A minibinder against an Aha1-like domain

The surface that the binder covered lay between a helix and a group of loops and strands on the Activator of Hsp90 ATPase homologue 1/2-like C-terminal domain-containing protein from Saccharospirillum. It mixed charged side chains with small residues, prolines and tryptophans. The starting binder had 67 residues, forming three helices and a short tail. All structures and binding effects described here came from computation, not experiment.

Target sequence: MNAPSLNLIARRIIQARPSQVFHAWTSPEALKVWWGPAGVDCPAAEVNLVEGGEYRIANQLPEGNLLWITGTFEEIVPNEKLVYTWLSSDHQKMPERVSVYFKPVTEGTEVIVVHERIMDKRTVEQHKAGWEGCLEGLVQFYSGPLRRNPS

Starting binder: SRRRRRLIRSLMRILRREIEFFAESGDPEDASSARRFFRLLRRAEDDGDDDISDEELTEAYKFIFFF

Computed backbone of the complex, before any changes:
Amino acid sequence: MNAPSLNLIARRIIQARPSQVFHAWTSPEALKVWWGPAGVDCPAAEVNLVEGGEYRIANQLPEGNLLWITGTFEEIVPNEKLVYTWLSSDHQKMPERVSVYFKPVTEGTEVIVVHERIMDKRTVEQHKAGWEGCLEGLVQFYSGPLRRNPS
Amino acid sequence: SRRRRRLIRSLMRILRREIEFFAESGDPEDASSARRFFRLLRRAEDDGDDDISDEELTEAYKFIFFF
């Protein structure tokens, strides 16, 4: 049997209710505003939010090309949990797996990202850097006056 | 542009951590690449973001992220 794959955990407290953060994570319009490492735009997102439904999210590279992340939803617990696969358009042959927990806390929501099935330590570090930037973007999304409204 | 400057700063912040790691115990090839990207990004930060091409910035992006 193959050696077990690697995982990472990223977490951040977001000053918004779990329903708001869940919506931001699953709405193409919200994703196009907050998603991506700092300085990287998300010009396109598509989400079919049902079990077995597909999603795709674009990161615009500086050269102008899009790097697509794609996958399918394996589990959806509204406002509480998402599980989906993760496949990069350029380099990845085997899908990874992401579980996101939206836990209510006094300050708002603790978002916990568990990213599994990573094949090497270099990729773990790369994904940690990516999640750090994305989660900082989500913090900023709820820190601005124009973006604090619940949907 | 503001977007390019934000990306350059983000890459620089992360790369400083990796350079320190590679200098102490990392893969020499990755340490060499990290030093090259650090110099390019620092020059772009100091002298203006025109000192790094979109292709070079994409290479730095891919070196730092797989995302």
């Amino acid at each position: 049997m193959n050696a077990p794959s690697l995982n990472l955990i990223a977490r951040r407290i977001i000053q918004a209710r779990p329903s708001q953060v869940f919506h931001a994570w699953t709405s193409p319009e919200a994703l196009k505003v907050w998603w991506g490492p700092a300085g990287v735009d998300c010009p396109a997102a598509e989400v079919n939010l049902v079990e077995g439904g597909e999603y795709r999210i674009a990161n615009q590279l500086p050269e102008g090309n899009l790097l697509w992340i794609t996958g399918t939803f394996e589990e959806i617990v509204p406002n509480e949990k998402l599980v989906y696969t993760w496949l990069s358009s350029d380099h990845q042959k085997m899908p990874e797996r992401v579980s996101v927990y939206f836990k209510p806390v006094t300050e708002g929501t603790e978002v916990i990202v568990v990213h599994e099935r990573i094949m090497d330590k270099r990729t773990v570090e790369q994904h940690k850097a990516g999640w750090e930037g994305c989660l900082e973007g989500l913090v900023q999304f709820y820190s601005g006056p124009l973006r604090r409204n619940p949907s | 542009s503001r977007r390019r400057r934000r990306l350059i700063r983000s890459l620089m912040r992360i790369l400083r951590r990796e350079i320190e790691f590679f200098a102490e115990s990392g893969d020499p090839e990755d340490a060499s690449s990290a030093r090259r990207f650090f110099r390019l990004l620092r020059r772009a930060e100091d002298d203006g973001d025109d000192d790094i091409s979109d292709e070079e910035l994409t290479e730095a992006y891919k070196f730092i992220f797989f995302f």

The binder's first helix ran past target Gly39 and Ala129, its third lay against target Leu61 and Pro62, and its tail reached target Trp86. Each mutant was compared with the reference, the best design up to that point, initially the starting binder.

The first mutant, S10W with F66G, was far less likely to bind, by the model. Binder Ser10 had only grazed target Ala38, while binder Phe66 had rested against target His91, Thr123, Gln126 and His127. The mutant could not be placed reliably, so added bulk at one site and a lost ring at the other both remained possible causes.

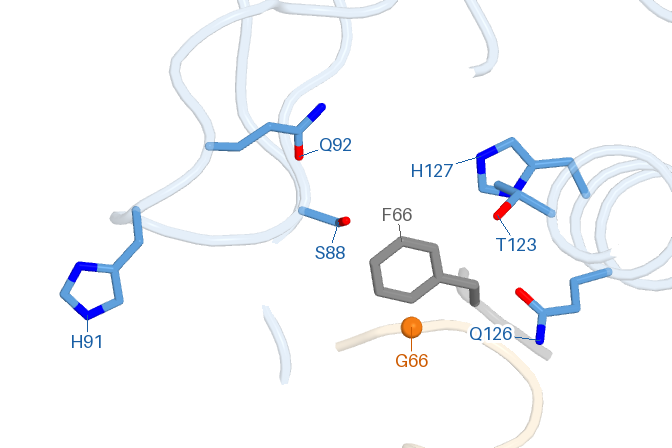
F66G near target His91, Gln126 and His127, with the old side chain gray, the new one orange and target residues blue. Each close-up shows one of several predicted models, with close polar atoms joined by dashes; only those that persist from model to model count as bonds in the text.

F65Y with F66W was predicted to stabilize the complex, and this mutant became the reference. Binder Tyr65 kept the phenylalanine's contacts with target Pro37, Ala129 and Gly130, small residues that let a flat ring lie close. Binder Trp66 retained only target His91 and Gln126, and the hydrogen bonds to target Asn59 disappeared. Although binder Leu7 gained target Val40, the contacts did not readily explain the improvement.

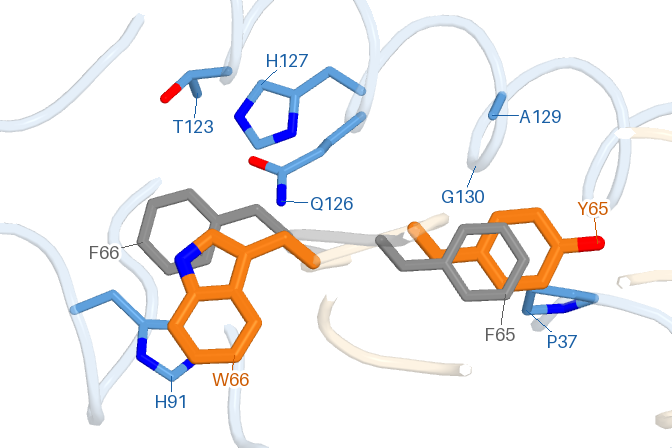
F65Y and F66W beside target Pro37, His91, Gln126 and Ala129.

D30N with F67M was computed to be highly unfavorable. Binder Asp30 had formed a salt bridge with target Arg122, and binder Phe67 had nestled among target Trp35, Trp86, Gly130, Trp131 and Cys134. No dependable pose emerged. Asparagine lacks the charge, and flexible methionine may have been a poor substitute for a ring among tryptophans.

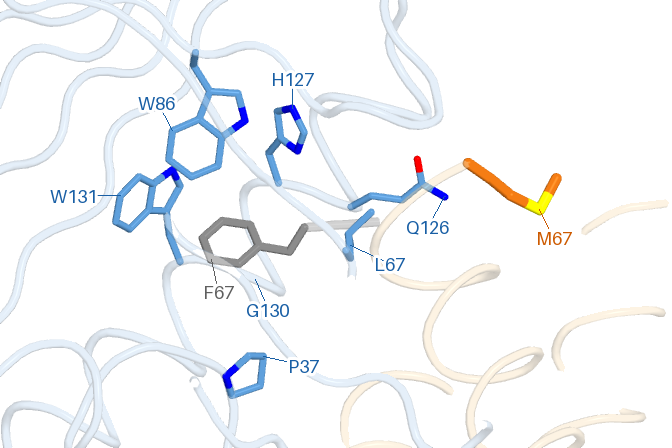
F67M laid onto the earlier design's pose, near target Trp86, Gly130 and Trp131.

With K62L and I64V, the modelled interaction got stronger, and both changes were carried forward. Binder Leu62 made the same backbone hydrogen bond to target Gln126 as the lysine had, and binder Val64 stayed as peripheral as the isoleucine. Elsewhere, binder Glu18 traded an approach to like-charged target Glu125 for a salt bridge with target Arg122, so the benefit may have been indirect.

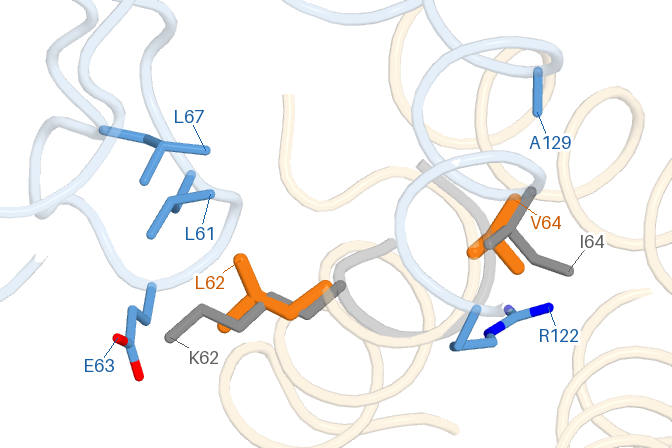
K62L and I64V with target Leu61, Leu67, Arg122 and Ala129.

The mutant carrying E18F and W66G was expected to be a stronger binder and became the reference. Binder Phe18 gave up the glutamate's salt bridge and lay against target Glu125, while binder Phe21 and Phe22 gained target Glu125 and Arg122. Such charged side chains have nonpolar stems on which rings can rest. Binder Gly66 lost the tryptophan's hydrogen bond to target Ser88 and its packing against target Gln126. A large residue at 66 was thus dispensable here, suggesting that the first mutant had suffered from S10W or from its different background.

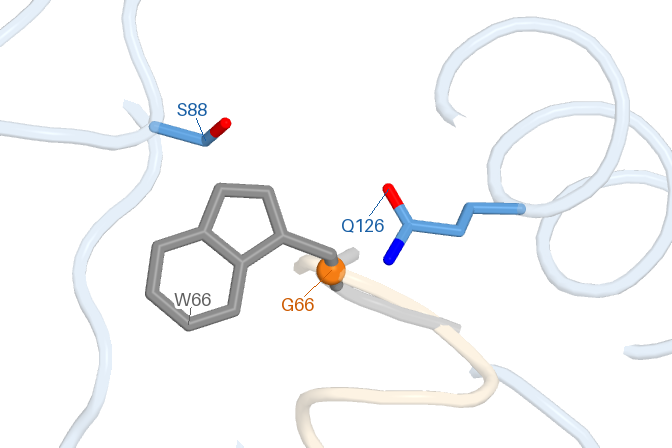
W66G beside target Ser88 and Gln126.

F18L with E20A was predicted to destabilize the complex. Binder Leu18 still met target Glu125, and position 20 had no lasting target contact with either residue. Leucine may have covered the site less well than a ring, but an indirect effect of the alanine could not be excluded.

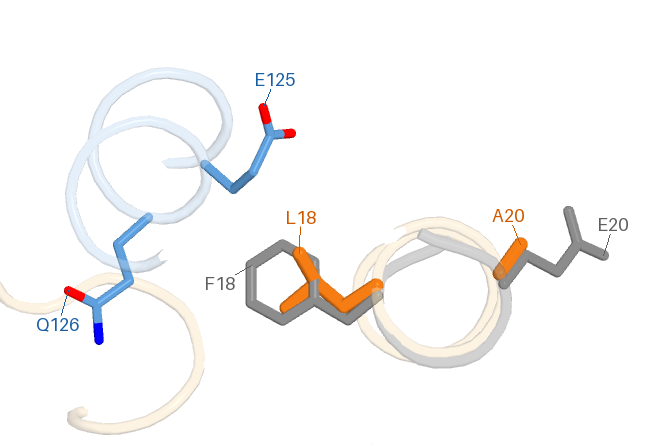
F18L and E20A with target Glu125 and Gln126.

L7F with V64N made binding less likely, by the model. Binder Phe7 extended the leucine's contact with target Gly39 to target Val40, Leu61 and Pro62, while position 64 stayed marginal. Binder Asp54 and Leu57, however, lost target Pro62. The ring may have displaced its neighbors, and asparagine is also a poor helix former.

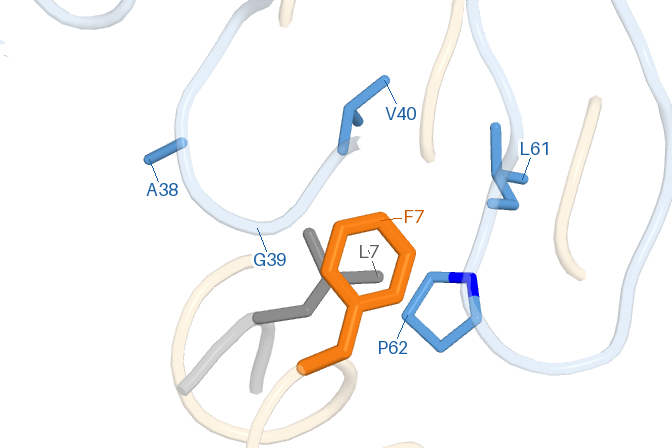
L7F among target Gly39, Val40, Leu61 and Pro62.

T58V with G66T left the modelled interaction about the same, and the reference stood. Binder Val58 lacked the threonine's hydroxyl and lost its hydrogen bond to the backbone of target Glu63. Binder Thr66, where glycine had made little contact, formed hydrogen bonds with target Ser88 and His127. Gains and losses may have cancelled.

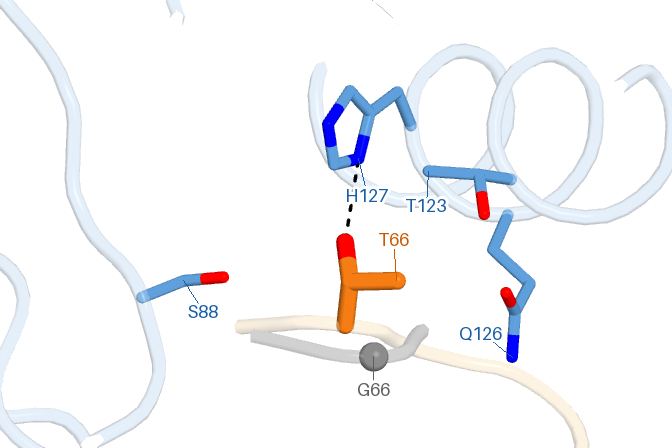
G66T near target Ser88, Gln126 and His127.

F63N with F67A was predicted to destabilize the complex severely. Binder Asn63 kept the backbone hydrogen bond to target Gln126 but lost the ring's contact with target Arg122. Binder Phe67 had sat among target Pro37, Ile69, Trp86, His127 and Gly130, whereas alanine merely brushed target Leu67 and Ser88. The whole binder shifted, as though it had lost an anchor.

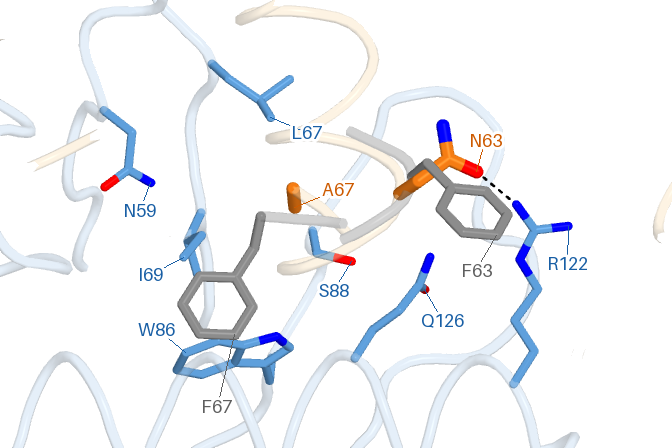
F63N and F67A with target Ile69, Trp86, Arg122 and Gln126.

S10F with D30E was computed to be roughly neutral and was not kept. Binder Phe10 added target Gly39 to the serine's contact with target Ala38. Binder Glu30 touched target Arg122 without the aspartate's salt bridge, while binder Asp27 gained one with target Lys121. Position 10 could therefore accommodate a phenyl ring, at least in this pairing.

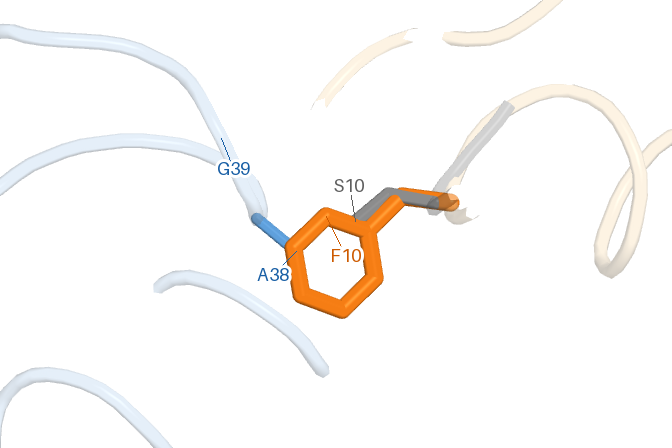
S10F beside target Ala38 and Gly39.

L7Q with L62F was expected to give a weaker binder. Binder Gln7 stayed against target Gly39 and added a hydrogen bond to its backbone, and binder Phe62 newly reached target Leu61 and Leu67. Meanwhile, binder Ser10 and Tyr65 lost target Ala38 and Val40, respectively. The new contacts perhaps came at the expense of the fit along that loop.

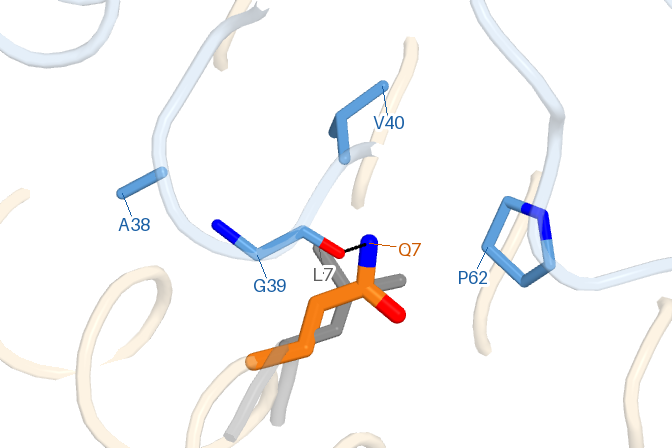
L7Q near target Ala38, Gly39 and Val40.

After Y61H and L62N, the modelled interaction was much weaker. Binder His61 kept target Val40 and Pro62 but lost the tyrosine's contact with target Leu61 and its hydrogen bond to target Asn59. Binder Asn62 lost the backbone hydrogen bond to target Gln126. The shorter, more polar ring probably suited this largely nonpolar patch poorly, though either change could have been responsible.

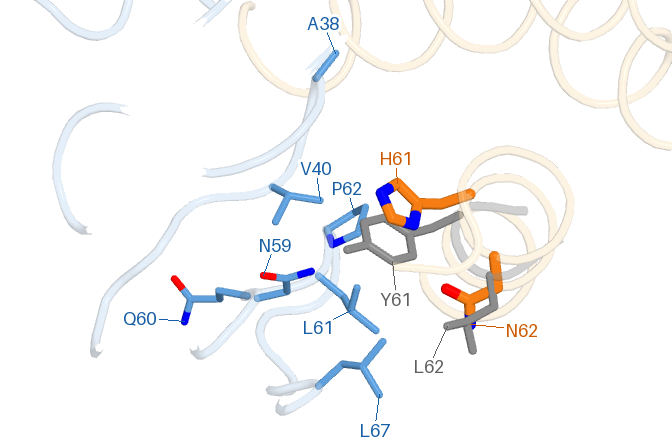
Y61H and L62N among target Val40, Asn59, Leu61 and Pro62.

F18W with F21I was computed to be unfavorable. Binder Trp18 reached target Gln126 as well as Glu125, but binder Ile21 no longer held the phenylalanine's contact with target Glu125, and binder Phe22 lost target Arg122. The three phenylalanines seemed to work as a group that these replacements disturbed.

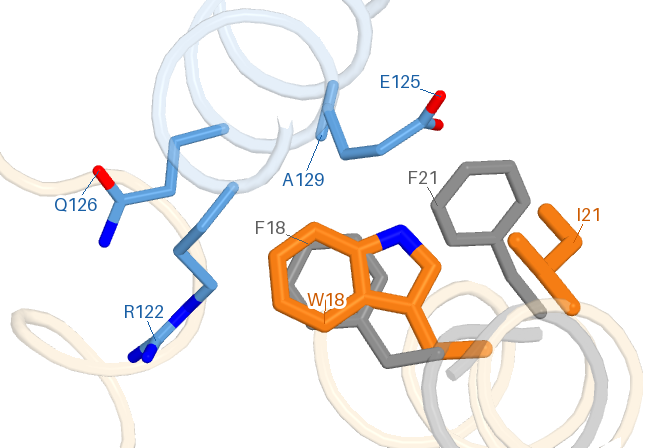
F18W and F21I beside target Arg122, Glu125 and Gln126.

By the model, L7T with F67A was much less likely to bind. Binder Thr7 replaced the leucine's packing against target Gly39 with a hydrogen bond to its backbone. Binder Ala67 again left the site around target Trp86 unfilled. Every mutant lacking Phe67 had fared far worse, which implicated this ring, although it was never changed alone.

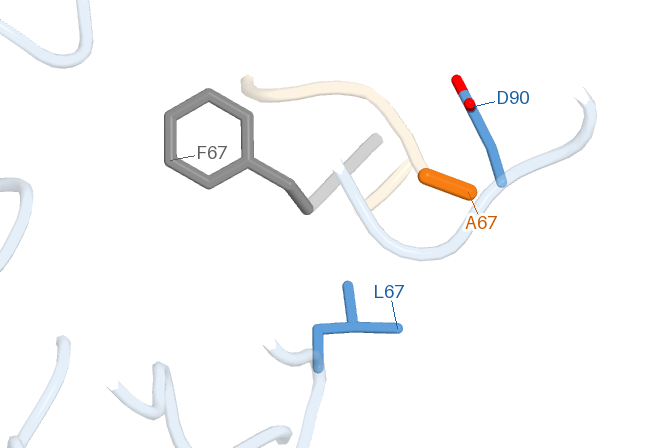
F67A near target Leu67 and Asp90, with the old binder laid onto the new pose.

R17M with L57F was predicted to destabilize the complex greatly. Neutral methionine could not keep binder Arg17's salt bridge with target Glu132. Binder Phe57 spread from target Pro62 to target Leu61 and Glu63, but binder Thr58 lost its hydrogen bond to the backbone of target Glu63. Both the missing charge and crowding at this loop were plausible causes.

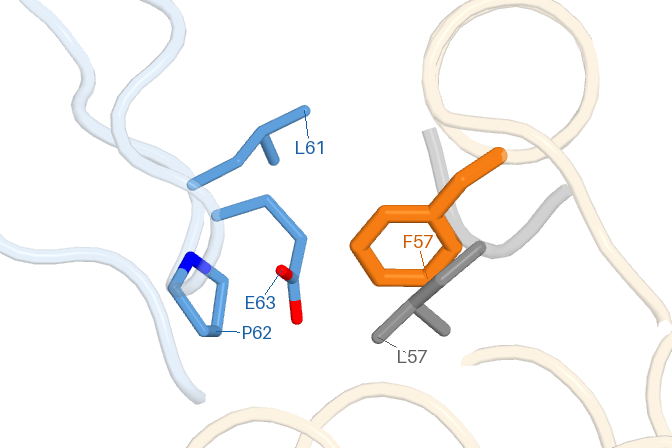
L57F against target Leu61, Pro62 and Glu63.

The modelled interaction got weaker with F22D and T58E. Binder Asp22 hardly reached target Arg122, on which the phenylalanine had rested, so opposite charges did not yield a salt bridge. Binder Glu58 preserved the hydrogen bond to the backbone of target Glu63 but brought a negative charge close to that acidic side chain, probably adding repulsion.

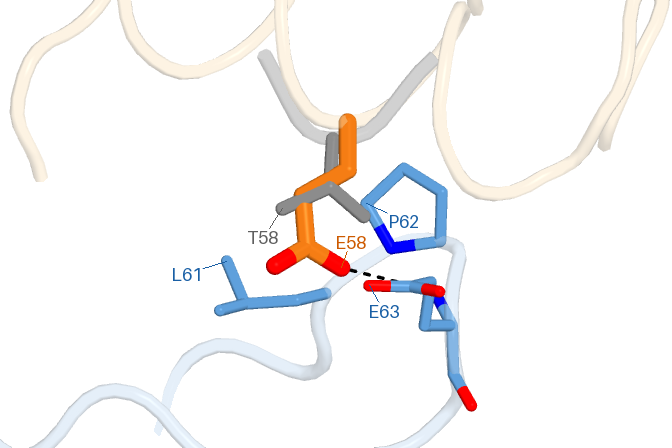
T58E near target Leu61, Pro62 and Glu63.

D54F with Y65E was expected to make a far weaker binder. Binder Asp54 had touched target Pro62 and Glu63. Binder Tyr65 had covered target Pro37, Val40, Ala129 and Gly130 and hydrogen-bonded to the backbone of target Ala38. The mutant had no trustworthy pose. Burying a charge on that nonpolar patch would likely be costly, although D54F may also have contributed.

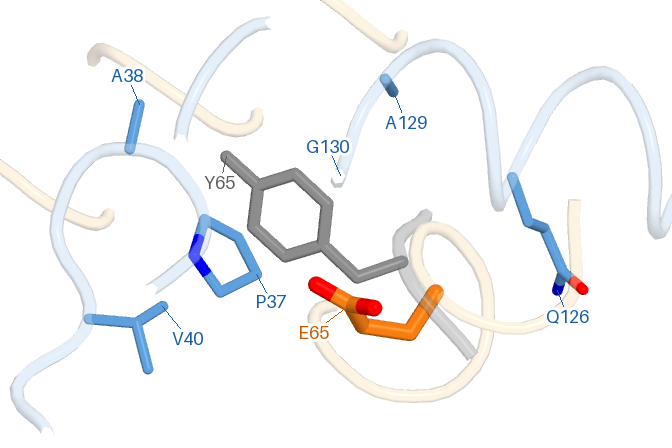
Y65E laid onto the earlier design's pose, near target Pro37, Ala38, Val40 and Ala129.

The best design was therefore the fifth mutant, which differed from the start by E18F, K62L, I64V, F65Y and F66G. It was predicted to be a much stronger binder than the start, and its interface was modelled with confidence.

Final binder: SRRRRRLIRSLMRILRRFIEFFAESGDPEDASSARRFFRLLRRAEDDGDDDISDEELTEAYLFVYGF

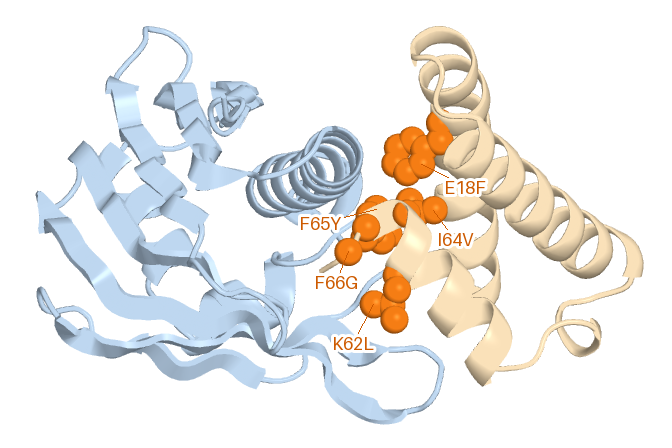
The final complex, with the target pale blue, the binder pale orange and the side chains that differ from the start as orange spheres.

Because changes came in pairs, the lessons for single positions remained inferences. The predictions favored an aromatic core on the binder: Phe67 in the site around target Trp86, Tyr65 over target Pro37 and Ala129, and Tyr61 between target Val40 and Leu61, within hydrogen-bonding reach of target Asn59. They also favored phenylalanines at binder positions 18, 21, 22 and 63 along target Arg122 and Glu125, leucines at 7, 57 and 62, and binder Arg17 paired with target Glu132. Binder positions 10 and 66 appeared more permissive.

The predictions argued against removing the ring at binder position 67, shortening the one at 61, putting charge at 65, placing another acid beside target Glu63, or crowding target Pro62 with phenylalanine at 7 or 57. Extra contacts appeared to be worth little when they disturbed those already in place.